Reading an antibody interface on L-rhamnose 1-epimerase

The target is L-rhamnose 1-epimerase, an enzyme that interconverts the anomers of the sugar rhamnose. The site combines helices, strands and a loop rich in glycine, proline and tryptophan.

Target sequence: MQRMAFMIRLKPEKIPEYKDLHANAWPGILKQISACNIRNYTIFLRQPENLLVGVYEYHGDDHDADMARMGEDPETRKWWALTDPCQMPLESAGPGEWWSPLEEVFHHD

Starting antibody Fv: VH: EVQLVQSGAEVKKPGSSVKVSCKASGYIFPVDFAHWVRQAPGQGLEWIGEINSLLGTTKYNQKFKDRATLTVDKSTSTAYMELSSLRSEDTAVYYCARIFVLGIFGNVHVWGQGTLVTVSS VL: DIQMTQSPSSVSASVGDRVTITCKASQSVGNYYAWYQQKPGKSPKLLIYKAYNLRSGVPSRFSDSGSGTDFTLTISSLQPEDFATYFCQQLYSAPVTFGGGTKVEIK

Predicted starting complex, target first:
């Protein structure tokens, strides 16, 4: 099992839309997340900085393969076409980086 | 799975331009980063730049900023790199790559087969 | 620009040898670095991307250590398919830069 955490900014004018999308997440998206061995997926919003923090547990055997499988799903691509335009990379994001990874520095069960 | 197919080899004269294409089979992600990297014969790798398909923004290696132009045609899932004012030292294999980190939705790292551009008088 | 200084430029080795390749960045890149393998006539292949713990189906004999400015790729027991050129890459900031490469050759 791996713990994963990522951060990105949310465009201020898109906050209501982003919240509404996730309050009404499509059943097919929830099913795909579970099918790709993701559990306890939570997204936090910090205002006024408008930072999103996504956290989940990965319980599968091949994270790269499962994420590739998720990216091939047409409904997931449609979902991302709605959520990605709401987001902005951090100012510190490097080349090719959308969500920025967070380093795990402490864990207690 | 994403595959990248580049246009064929080109022979160019000094002072001319070249435009290399890079077609992705199956555009998977709304946010996509296309990178361009070149490798002169017997040399290392040199990054030219990247284009973000969603934002339409580009980042260039300052060395190429005045001569390189990166574009994307989203309808055909094709990225383009144009290099102008060619010189003999621009002779290299030009690679496109999808190198992007989406975070919670995984990571993609795919390279095209390369396009040899030869600049000779 | 962040310069990546890679050493050695070549190494002559036998199957079963331990090979160590080092890369030094001119300033800290944290964990935003990667290792590539390139065989003649082929495009580069990602081995390790440290910041995301990515290993693209890479055998366990490949390991990496370091952070910040000093990084090491180790092949614990060299196999025939490992004879290639290896590059480090930083992805901390634009322009993306690569080490000069290390050619691992058969002794």
């Amino acid at each position: 099992m791996q713990r994963m955490a990522f951060m990105i900014r949310l465009k201020p004018e898109k906050i209501p839309e982003y919240k509404d999308l996730h309050a009404n997440a499509w059943p097919g998206i929830l099913k795909q997340i579970s099918a790709c061995n993701i559990r306890n997926y939570t997204i936090f919003l910090r205002q006024p900085e408008n930072l999103l923090v996504g956290v989940y547990e990965y319980h599968g055997d091949d994270h790269d393969a499962d994420m590739a499988r998720m990216g091939e799903d047409p409904e997931t691509r449609k979902w991302w076409a709605l959520t990605d335009p709401c987001q902005m990379p951090l100012e510190s994001a490097g080349p090719g980086e959308w969500w920025s990874p967070l380093e795990e520095v402490f864990h207690h069960d | 799975e994403v595959q990248l197919v580049q246009s064929g080899a080109e022979v160019k004269k000094p002072g001319s331009s070249v435009k290399v294409s890079c077609k992705a089979s199956g555009y998977i992600f709304p946010v996509d980063f296309a990178h361009w990297v070149r490798q002169a014969p017997g040399q290392g790798l040199e990054w030219i730049g990247e284009i973000n398909s969603l934002l339409g923004t580009t980042k260039y290696n300052q060395k190429f900023k005045d001569r390189a132009t990166l574009t994307v045609d989203k309808s055909t899932s094709t990225a383009y790199m144009e290099l102008s004012s060619l010189r003999s030292e621009d002779t290299a294999v030009y690679y496109c790559a999808r190198i992007f980190v989406l975070g919670i939705f995984g990571n993609v790292h795919v390279w095209g087969q390369g396009t040899l551009v030869t600049v000779s008088s | 620009d962040i310069q990546m200084t890679q050493s050695p430029s070549s190494v002559s080795a036998s199957v079963g040898d331990r090979v160590t390749i080092t890369c030094k960045a001119s300033q800290s890149v944290g964990n935003y670095y990667a290792w590539y393998q390139q065989k003649p006539g082929k495009s580069p292949k990602l081995l390790i991307y440290k910041a995301y713990n990515l290993r693209s189906g890479v055998p366990s004999r490949f390991s990496d250590s370091g952070s910040g400015t000093d990084f090491t790729l180790t092949i614990s027991s060299l196999q025939p398919e490992d004879f290639a050129t290896y590059f480090c890459q930083q992805l901390y900031s634009a322009p993306v830069t690569f080490g000069g490469g290390t050619k691992v050759e058969i002794k």

All structures and binding changes here come from a computational model, and none is measured. Numbering is sequential along each chain. Antibody residues are marked VH or VL, and unmarked residues belong to the target. Each round mutates the running best, initially the starting design.

With VH P30G + VL V96L, would you predict a stronger or weaker binder?

Result: Stronger, as predicted by the model, and this becomes the running best. In CDR-H1, VH Pro30 rests against Trp80, Ala81 and Asp84, whereas glycine only grazes Asp84. VL residue 96, in CDR-L3, meets Pro95 either way. Some packing is lost elsewhere, but VH Val101 reaches Trp98 and VH Leu102 reaches Met67. A more flexible loop may let the interface resettle, though neither mutation is tested alone.

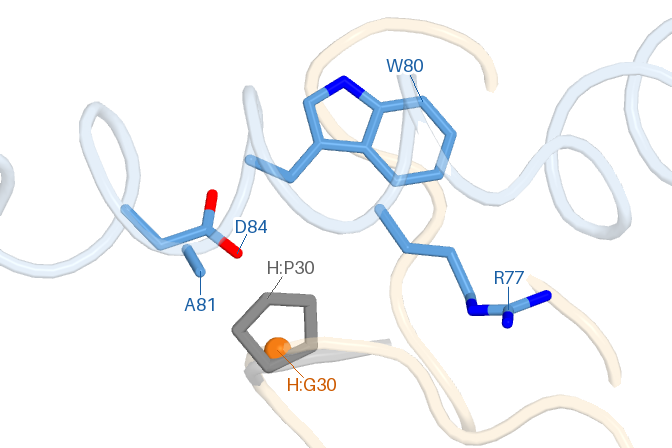
VH P30G near Arg77, Trp80, Ala81 and Asp84, with the old side chain gray, the new orange and target residues blue. In every panel, a dashed line is a polar contact in that particular model; the text counts only contacts that most of the models share.

Does VH V31N give better predicted affinity than the running best has?

Result: Yes, far better predicted affinity, and it is carried forward. Valine at this CDR-H1 position lies against Asp84 and Trp98. Asparagine keeps the tryptophan contact and hydrogen-bonds to Asp84. The likely benefit is that a carboxylate gets a donor in place of a greasy neighbor.

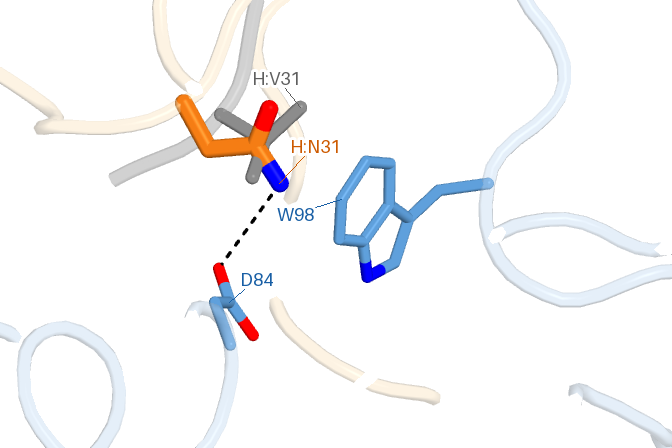
VH V31N beside Asp84 and Trp98.

If we swap in VH F29L + VL Y32R, does the binder hold on any differently?

Result: Not really; the modelled hold is similar, and the running best stays. VH Leu29, in CDR-H1, keeps Arg77 and trades Gly71 for Trp80. In CDR-L1, VL Tyr32 hydrogen-bonds to Glu97 and touches Pro101, while arginine forms a salt bridge with Glu97, plausibly an even exchange.

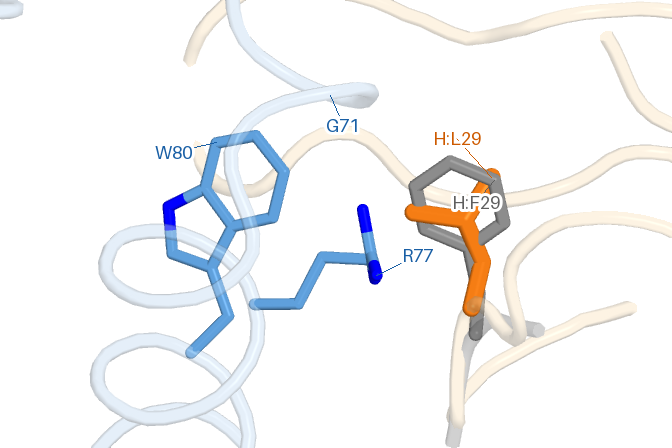
VH F29L with Gly71, Arg77 and Trp80.

Does VH L102N alter recognition of the target?

Result: Yes, predicted recognition is badly compromised, so the leucine stays. From CDR-H3 it nestles against Met67 and Trp80, while asparagine merely brushes Trp98. A polar amide seems a poor match for that nonpolar surface.

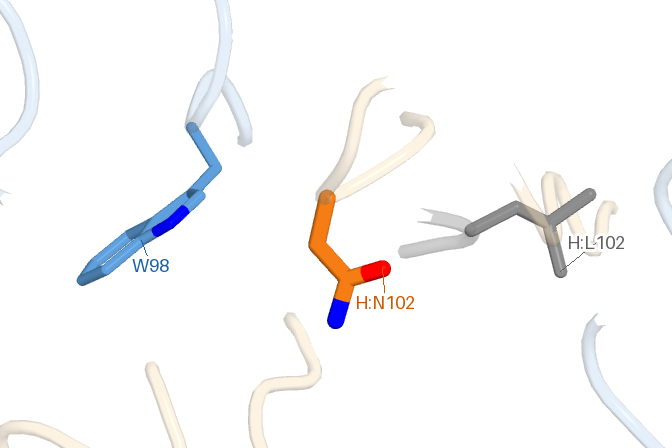
VH L102N near Trp98, with the old binder laid onto the new pose.

What is VH F29Q + VH F105M likely to do to binding?

Result: Diminish it, the model predicts, and the pair is dropped. Glutamine loses the Gly71 and Arg77 contacts. In CDR-H3, VH Phe105 fills a hydrophobic pocket of Ile38, Tyr41, Tyr56, Met67 and Met70. Methionine reaches the same residues, perhaps less snugly than a rigid ring, but either mutation could be responsible.

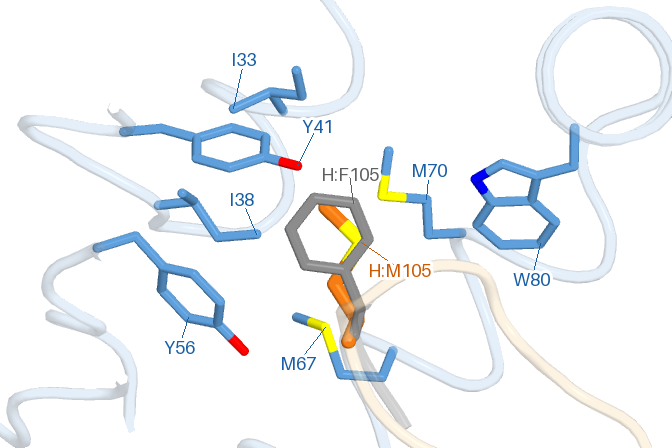
VH F105M among Ile38, Tyr41, Tyr56, Met67 and Met70.

Would you expect VH F33D + VH L54G to make a stronger or weaker binder?

Result: Much weaker in the prediction, and neither is kept. VH Phe33 in CDR-H1 covers Gly96, Glu97 and Trp98, while VH Leu54 in CDR-H2 meets Asp84, Pro85 and Trp98. The variant cannot be placed reliably, so lost packing and repulsion from Glu97 are only possible explanations.

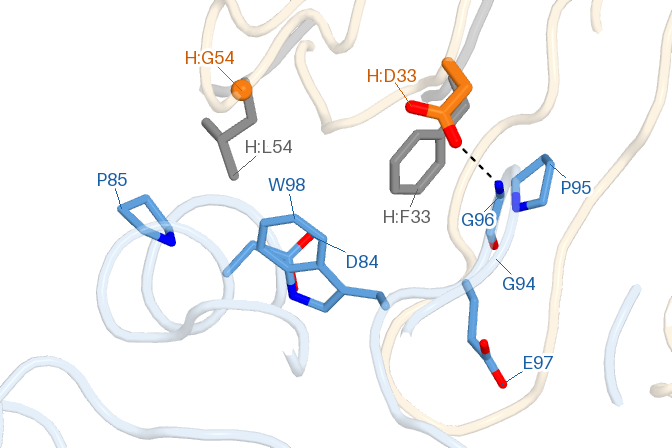
VH F33D + VH L54G with Asp84, Pro85, Gly96, Glu97 and Trp98.

Does VH F105E + VL A51I give better predicted affinity than the running best has?

Result: No, far poorer predicted affinity, and we set it aside. VL Ala51 in CDR-L2 only skims Pro101, and the variant has no trustworthy structure. Burying glutamate in the hydrophobic pocket would probably be costly, though the bulkier isoleucine may contribute.

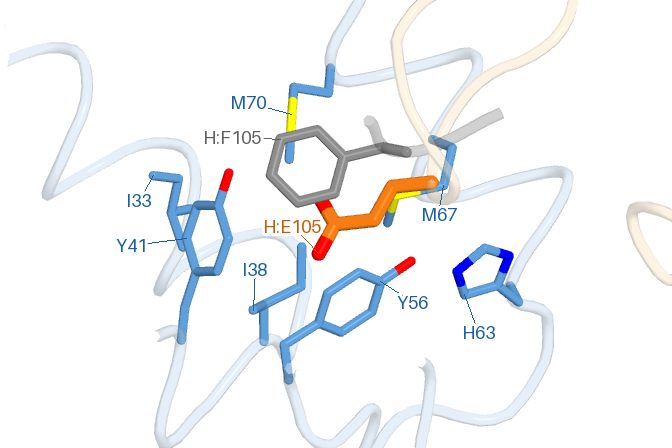
VH F105E laid onto the earlier design's pose, near Ile38, Tyr41, Tyr56, Met67 and Met70.

With VH N31Q + VL Y52L, does the binder hold on any differently?

Result: Yes, it is predicted to lose much of its hold, and is discarded. Glutamine, a carbon longer than asparagine, still touches Trp98 but misses the Asp84 hydrogen bond. In CDR-L2, VL Tyr52 lies against Phe6 and Pro101 and bonds to the Trp99 backbone; leucine touches Glu97 instead. VH Glu50 also loses its bond to Gly96, so several losses may add up.

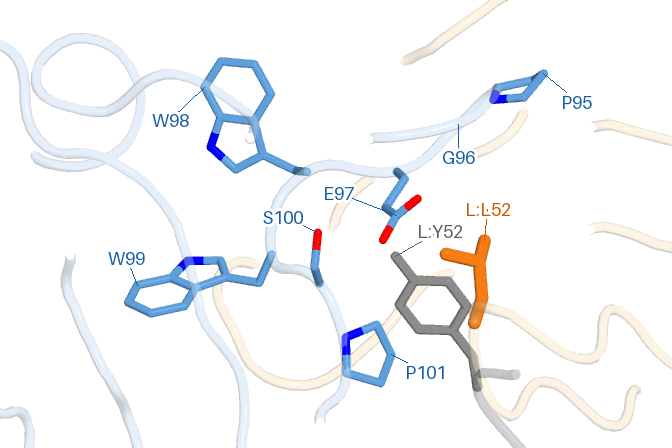
VL Y52L beside the target stretch from Pro95 to Pro101.

Does VH F105L + VL L54N alter recognition of the target?

Result: Yes, computed recognition suffers greatly, and the running best stands. Leucine remains in the pocket but loses Tyr41, suggesting that hydrophobicity without the ring's reach is insufficient. However, VL residue 54 in CDR-L2 also slips from packing against Asp64 to grazing it.

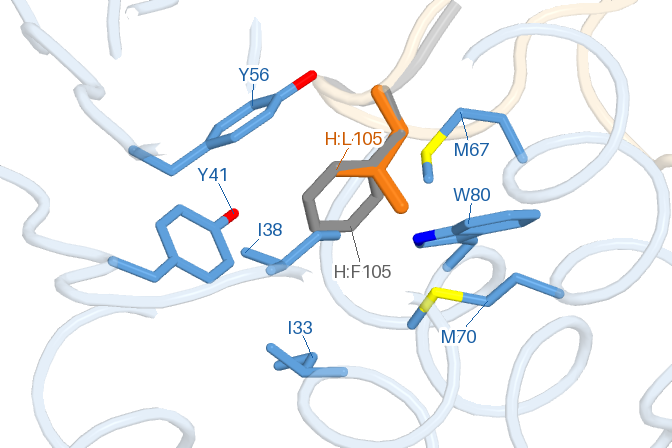
VH F105L among Ile38, Tyr41, Tyr56, Met67 and Met70.

What is VH E50L + VH F105E likely to do to binding?

Result: Diminish it sharply, by prediction, so both are dropped. In CDR-H2, leucine keeps the Pro95 contact of VH Glu50 but cannot make its hydrogen bond to the Gly96 backbone. VH Glu105 only brushes Tyr41 and Trp80, consistent with a charge failing to settle in the pocket.

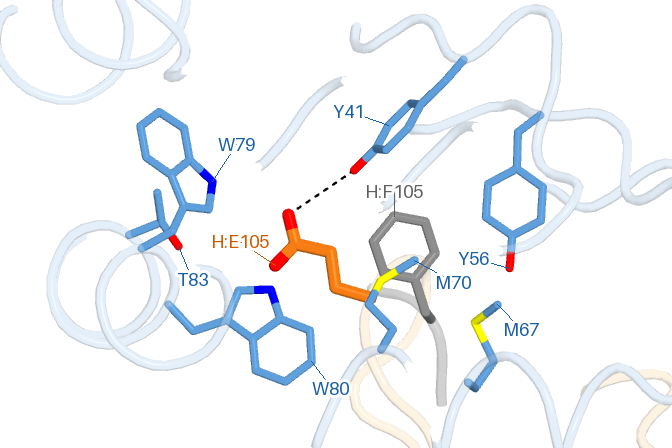
VH F105E with Tyr41, Tyr56, Met67, Met70 and Trp80.

If VH L102K were made, would you predict a stronger or weaker binder?

Result: Much weaker in the model, and it is not kept. Lysine retains Trp80 and adds a salt bridge to Asp84 and a backbone hydrogen bond with Trp99. Yet it gives up Met67, and packing against Glu72, Arg77 and Pro89 disappears elsewhere. The new polar contacts apparently cannot repay those losses.

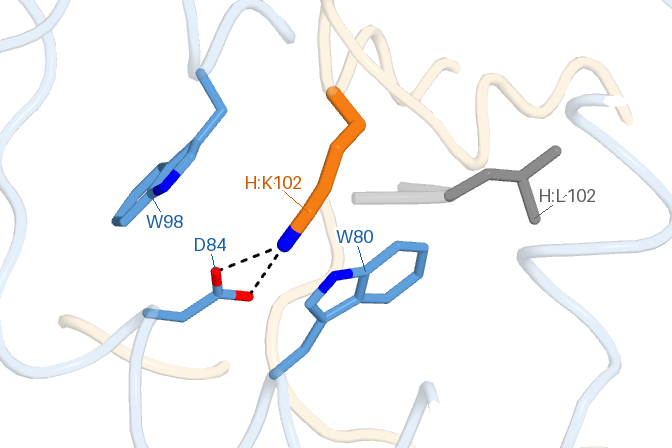
VH L102K near Trp80, Asp84 and Trp98, with the old binder laid onto the new pose.

Does VH N31F + VH E50A give better predicted affinity than the running best has?

Result: No, computed affinity is far poorer, and we leave the pair behind. Neither new side chain can make the old hydrogen bonds, to Asp84 and Gly96 respectively. That may explain the drop, but the model finds no dependable placement to inspect.

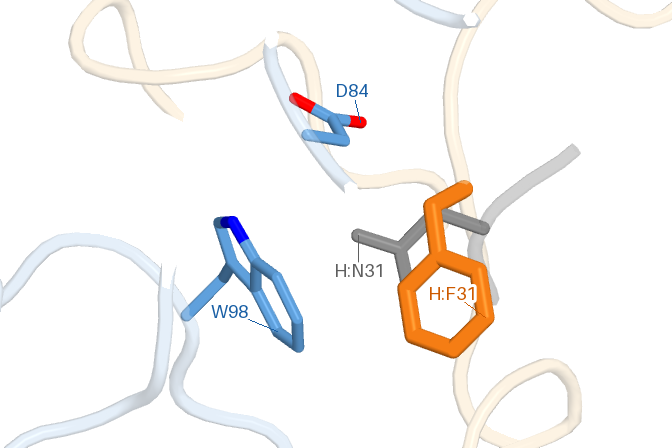
VH N31F laid onto the earlier design's pose, beside Asp84 and Trp98.

If we swap in VH E50S + VL Y52D, does the hold change?

Result: Not really; the predicted hold is comparable, and the running best stays. Both positions lose steady contact with the target, but salt bridges appear from VL Lys50 to Glu97 and from VL Arg55 to Asp64, possibly compensating. This tolerance hints that the earlier losses involving these positions owe much to the accompanying mutations at VH 31 or VH 105.

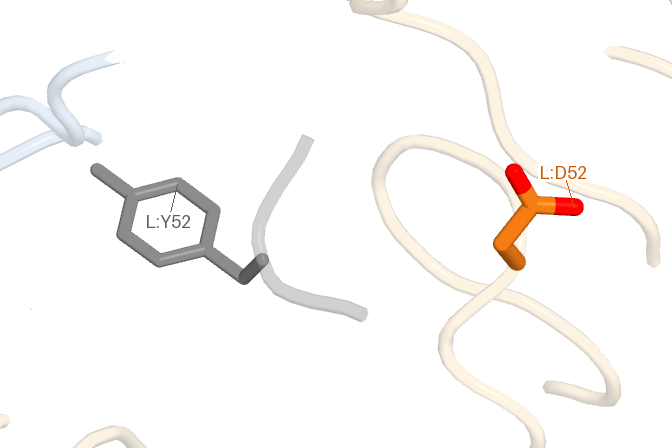
VL Y52D, with the old binder laid onto the new pose and no target residue close enough to draw.

Does VH F29S + VL L96V alter recognition of the target?

Result: Yes, predicted recognition improves, and this becomes the running best. Serine only grazes Arg77, where phenylalanine leans on both Gly71 and Arg77. VL residue 96 returns to valine, still against Pro95, and the VL Ser56 backbone gains a hydrogen bond to Asp64. The local contacts do not explain the gain, and neither mutation can claim it alone.

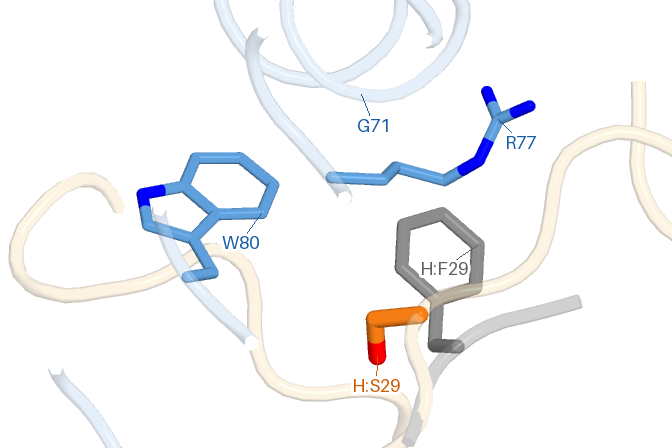
VH F29S with Gly71, Arg77 and Trp80.

What is VH L55F likely to do to binding?

Result: Next to nothing, the model predicts, so leucine stays. At this CDR-H2 position, the ring keeps Trp98 and exchanges Pro89 for Lys11 and Pro85. Either hydrophobic side chain seems adequate.

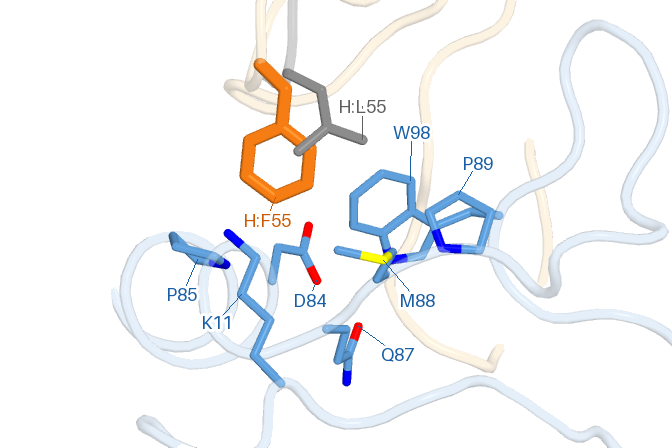
VH L55F with Lys11, Pro85, Pro89 and Trp98.

Would you expect VH V101N + VL Y52N to make a stronger or weaker binder?

Result: Neither; predicted binding is comparable, and the pair is not adopted. VH residue 101 in CDR-H3 touches Trp98 either way. VL Asn52 gives up Phe6, Trp99 and Pro101, while the VL salt bridges to Glu97 and Asp64 appear again, perhaps offsetting the loss.

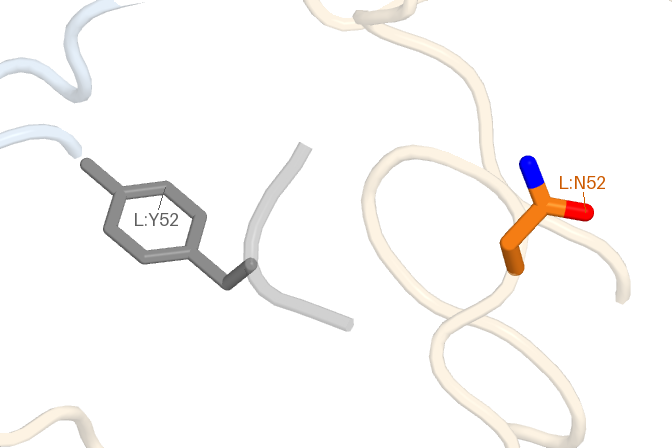
VL Y52N, with the old binder laid onto the new pose and no target residue within drawing range.

Does VL Y52N + VL L91R give better predicted affinity than the running best has?

Result: No, about equal predicted affinity, so nothing is carried forward. The tyrosine's contacts vanish again, possibly balanced as VL Arg55 pairs with Asp64 and VL Ser56 bonds to Asp62. VL residue 91 in CDR-L3 hardly reaches Gly94 and Pro95 with either side chain.

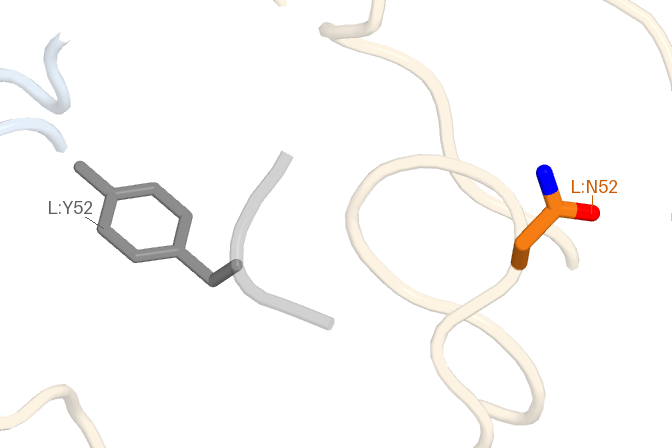
VL Y52N, with the old binder overlaid on the new pose and no target residue near enough to show.

With VL S56N, does the binder hold on any differently?

Result: Not really; the modelled hold is much the same, and serine stays. This CDR-L2 residue bonds to Asp64 through its backbone in both versions, which probably makes the side chain secondary.

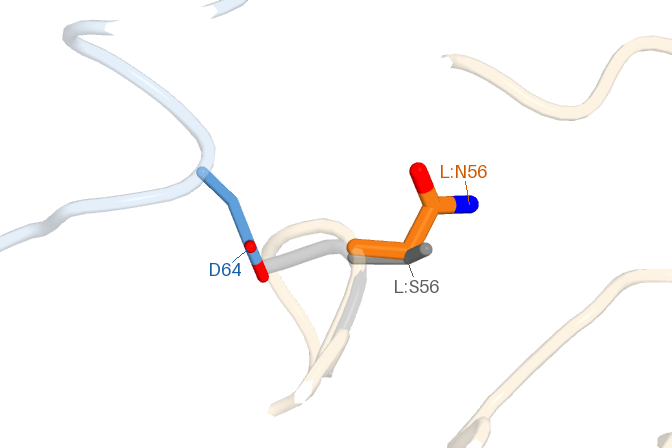
VL S56N beside Asp64.

The best design overall carries VH F29S + VH P30G + VH V31N, with VL as it began. Its predicted binding is far better than that of the start, and its interface is modelled with confidence.

Final sequence: VH: EVQLVQSGAEVKKPGSSVKVSCKASGYISGNDFAHWVRQAPGQGLEWIGEINSLLGTTKYNQKFKDRATLTVDKSTSTAYMELSSLRSEDTAVYYCARIFVLGIFGNVHVWGQGTLVTVSS VL: DIQMTQSPSSVSASVGDRVTITCKASQSVGNYYAWYQQKPGKSPKLLIYKAYNLRSGVPSRFSDSGSGTDFTLTISSLQPEDFATYFCQQLYSAPVTFGGGTKVEIK

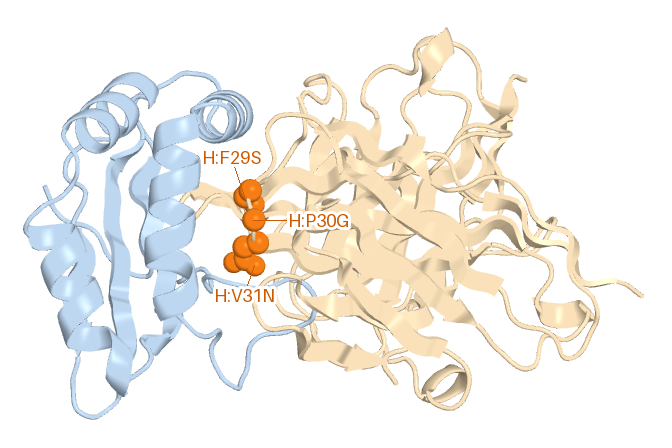
The final complex, with the target pale blue, the binder pale orange and side chains that differ from the start as orange spheres.

So what does this target want? The predictions favor a hydrophobic CDR-H3, with VH Leu102 against Met67 and Trp80, VH Ile104 against Phe6, Tyr41 and Trp99, and VH Phe105 in the tyrosine- and methionine-lined pocket. Every replacement of that ring fares worse, although each comes with a second mutation. They also favor a short hydrogen-bond donor for Asp84, namely VH Asn31, the clearest single gain. Nonpolar side chains at VH 33, 54 and 55 surround Trp98, and small residues at VH 29 and 30 accompany improvements.

The predictions leave more freedom at VL 32, 52, 56 and 91, and at VH 50, at least where other contacts can compensate. They argue against polar or charged side chains at VH 102 and 105, larger ones at VH 31, and stripping the packing from VH 33 and 54 together. Even a new salt bridge can come with much weaker predicted binding when hydrophobic contacts are lost along the way.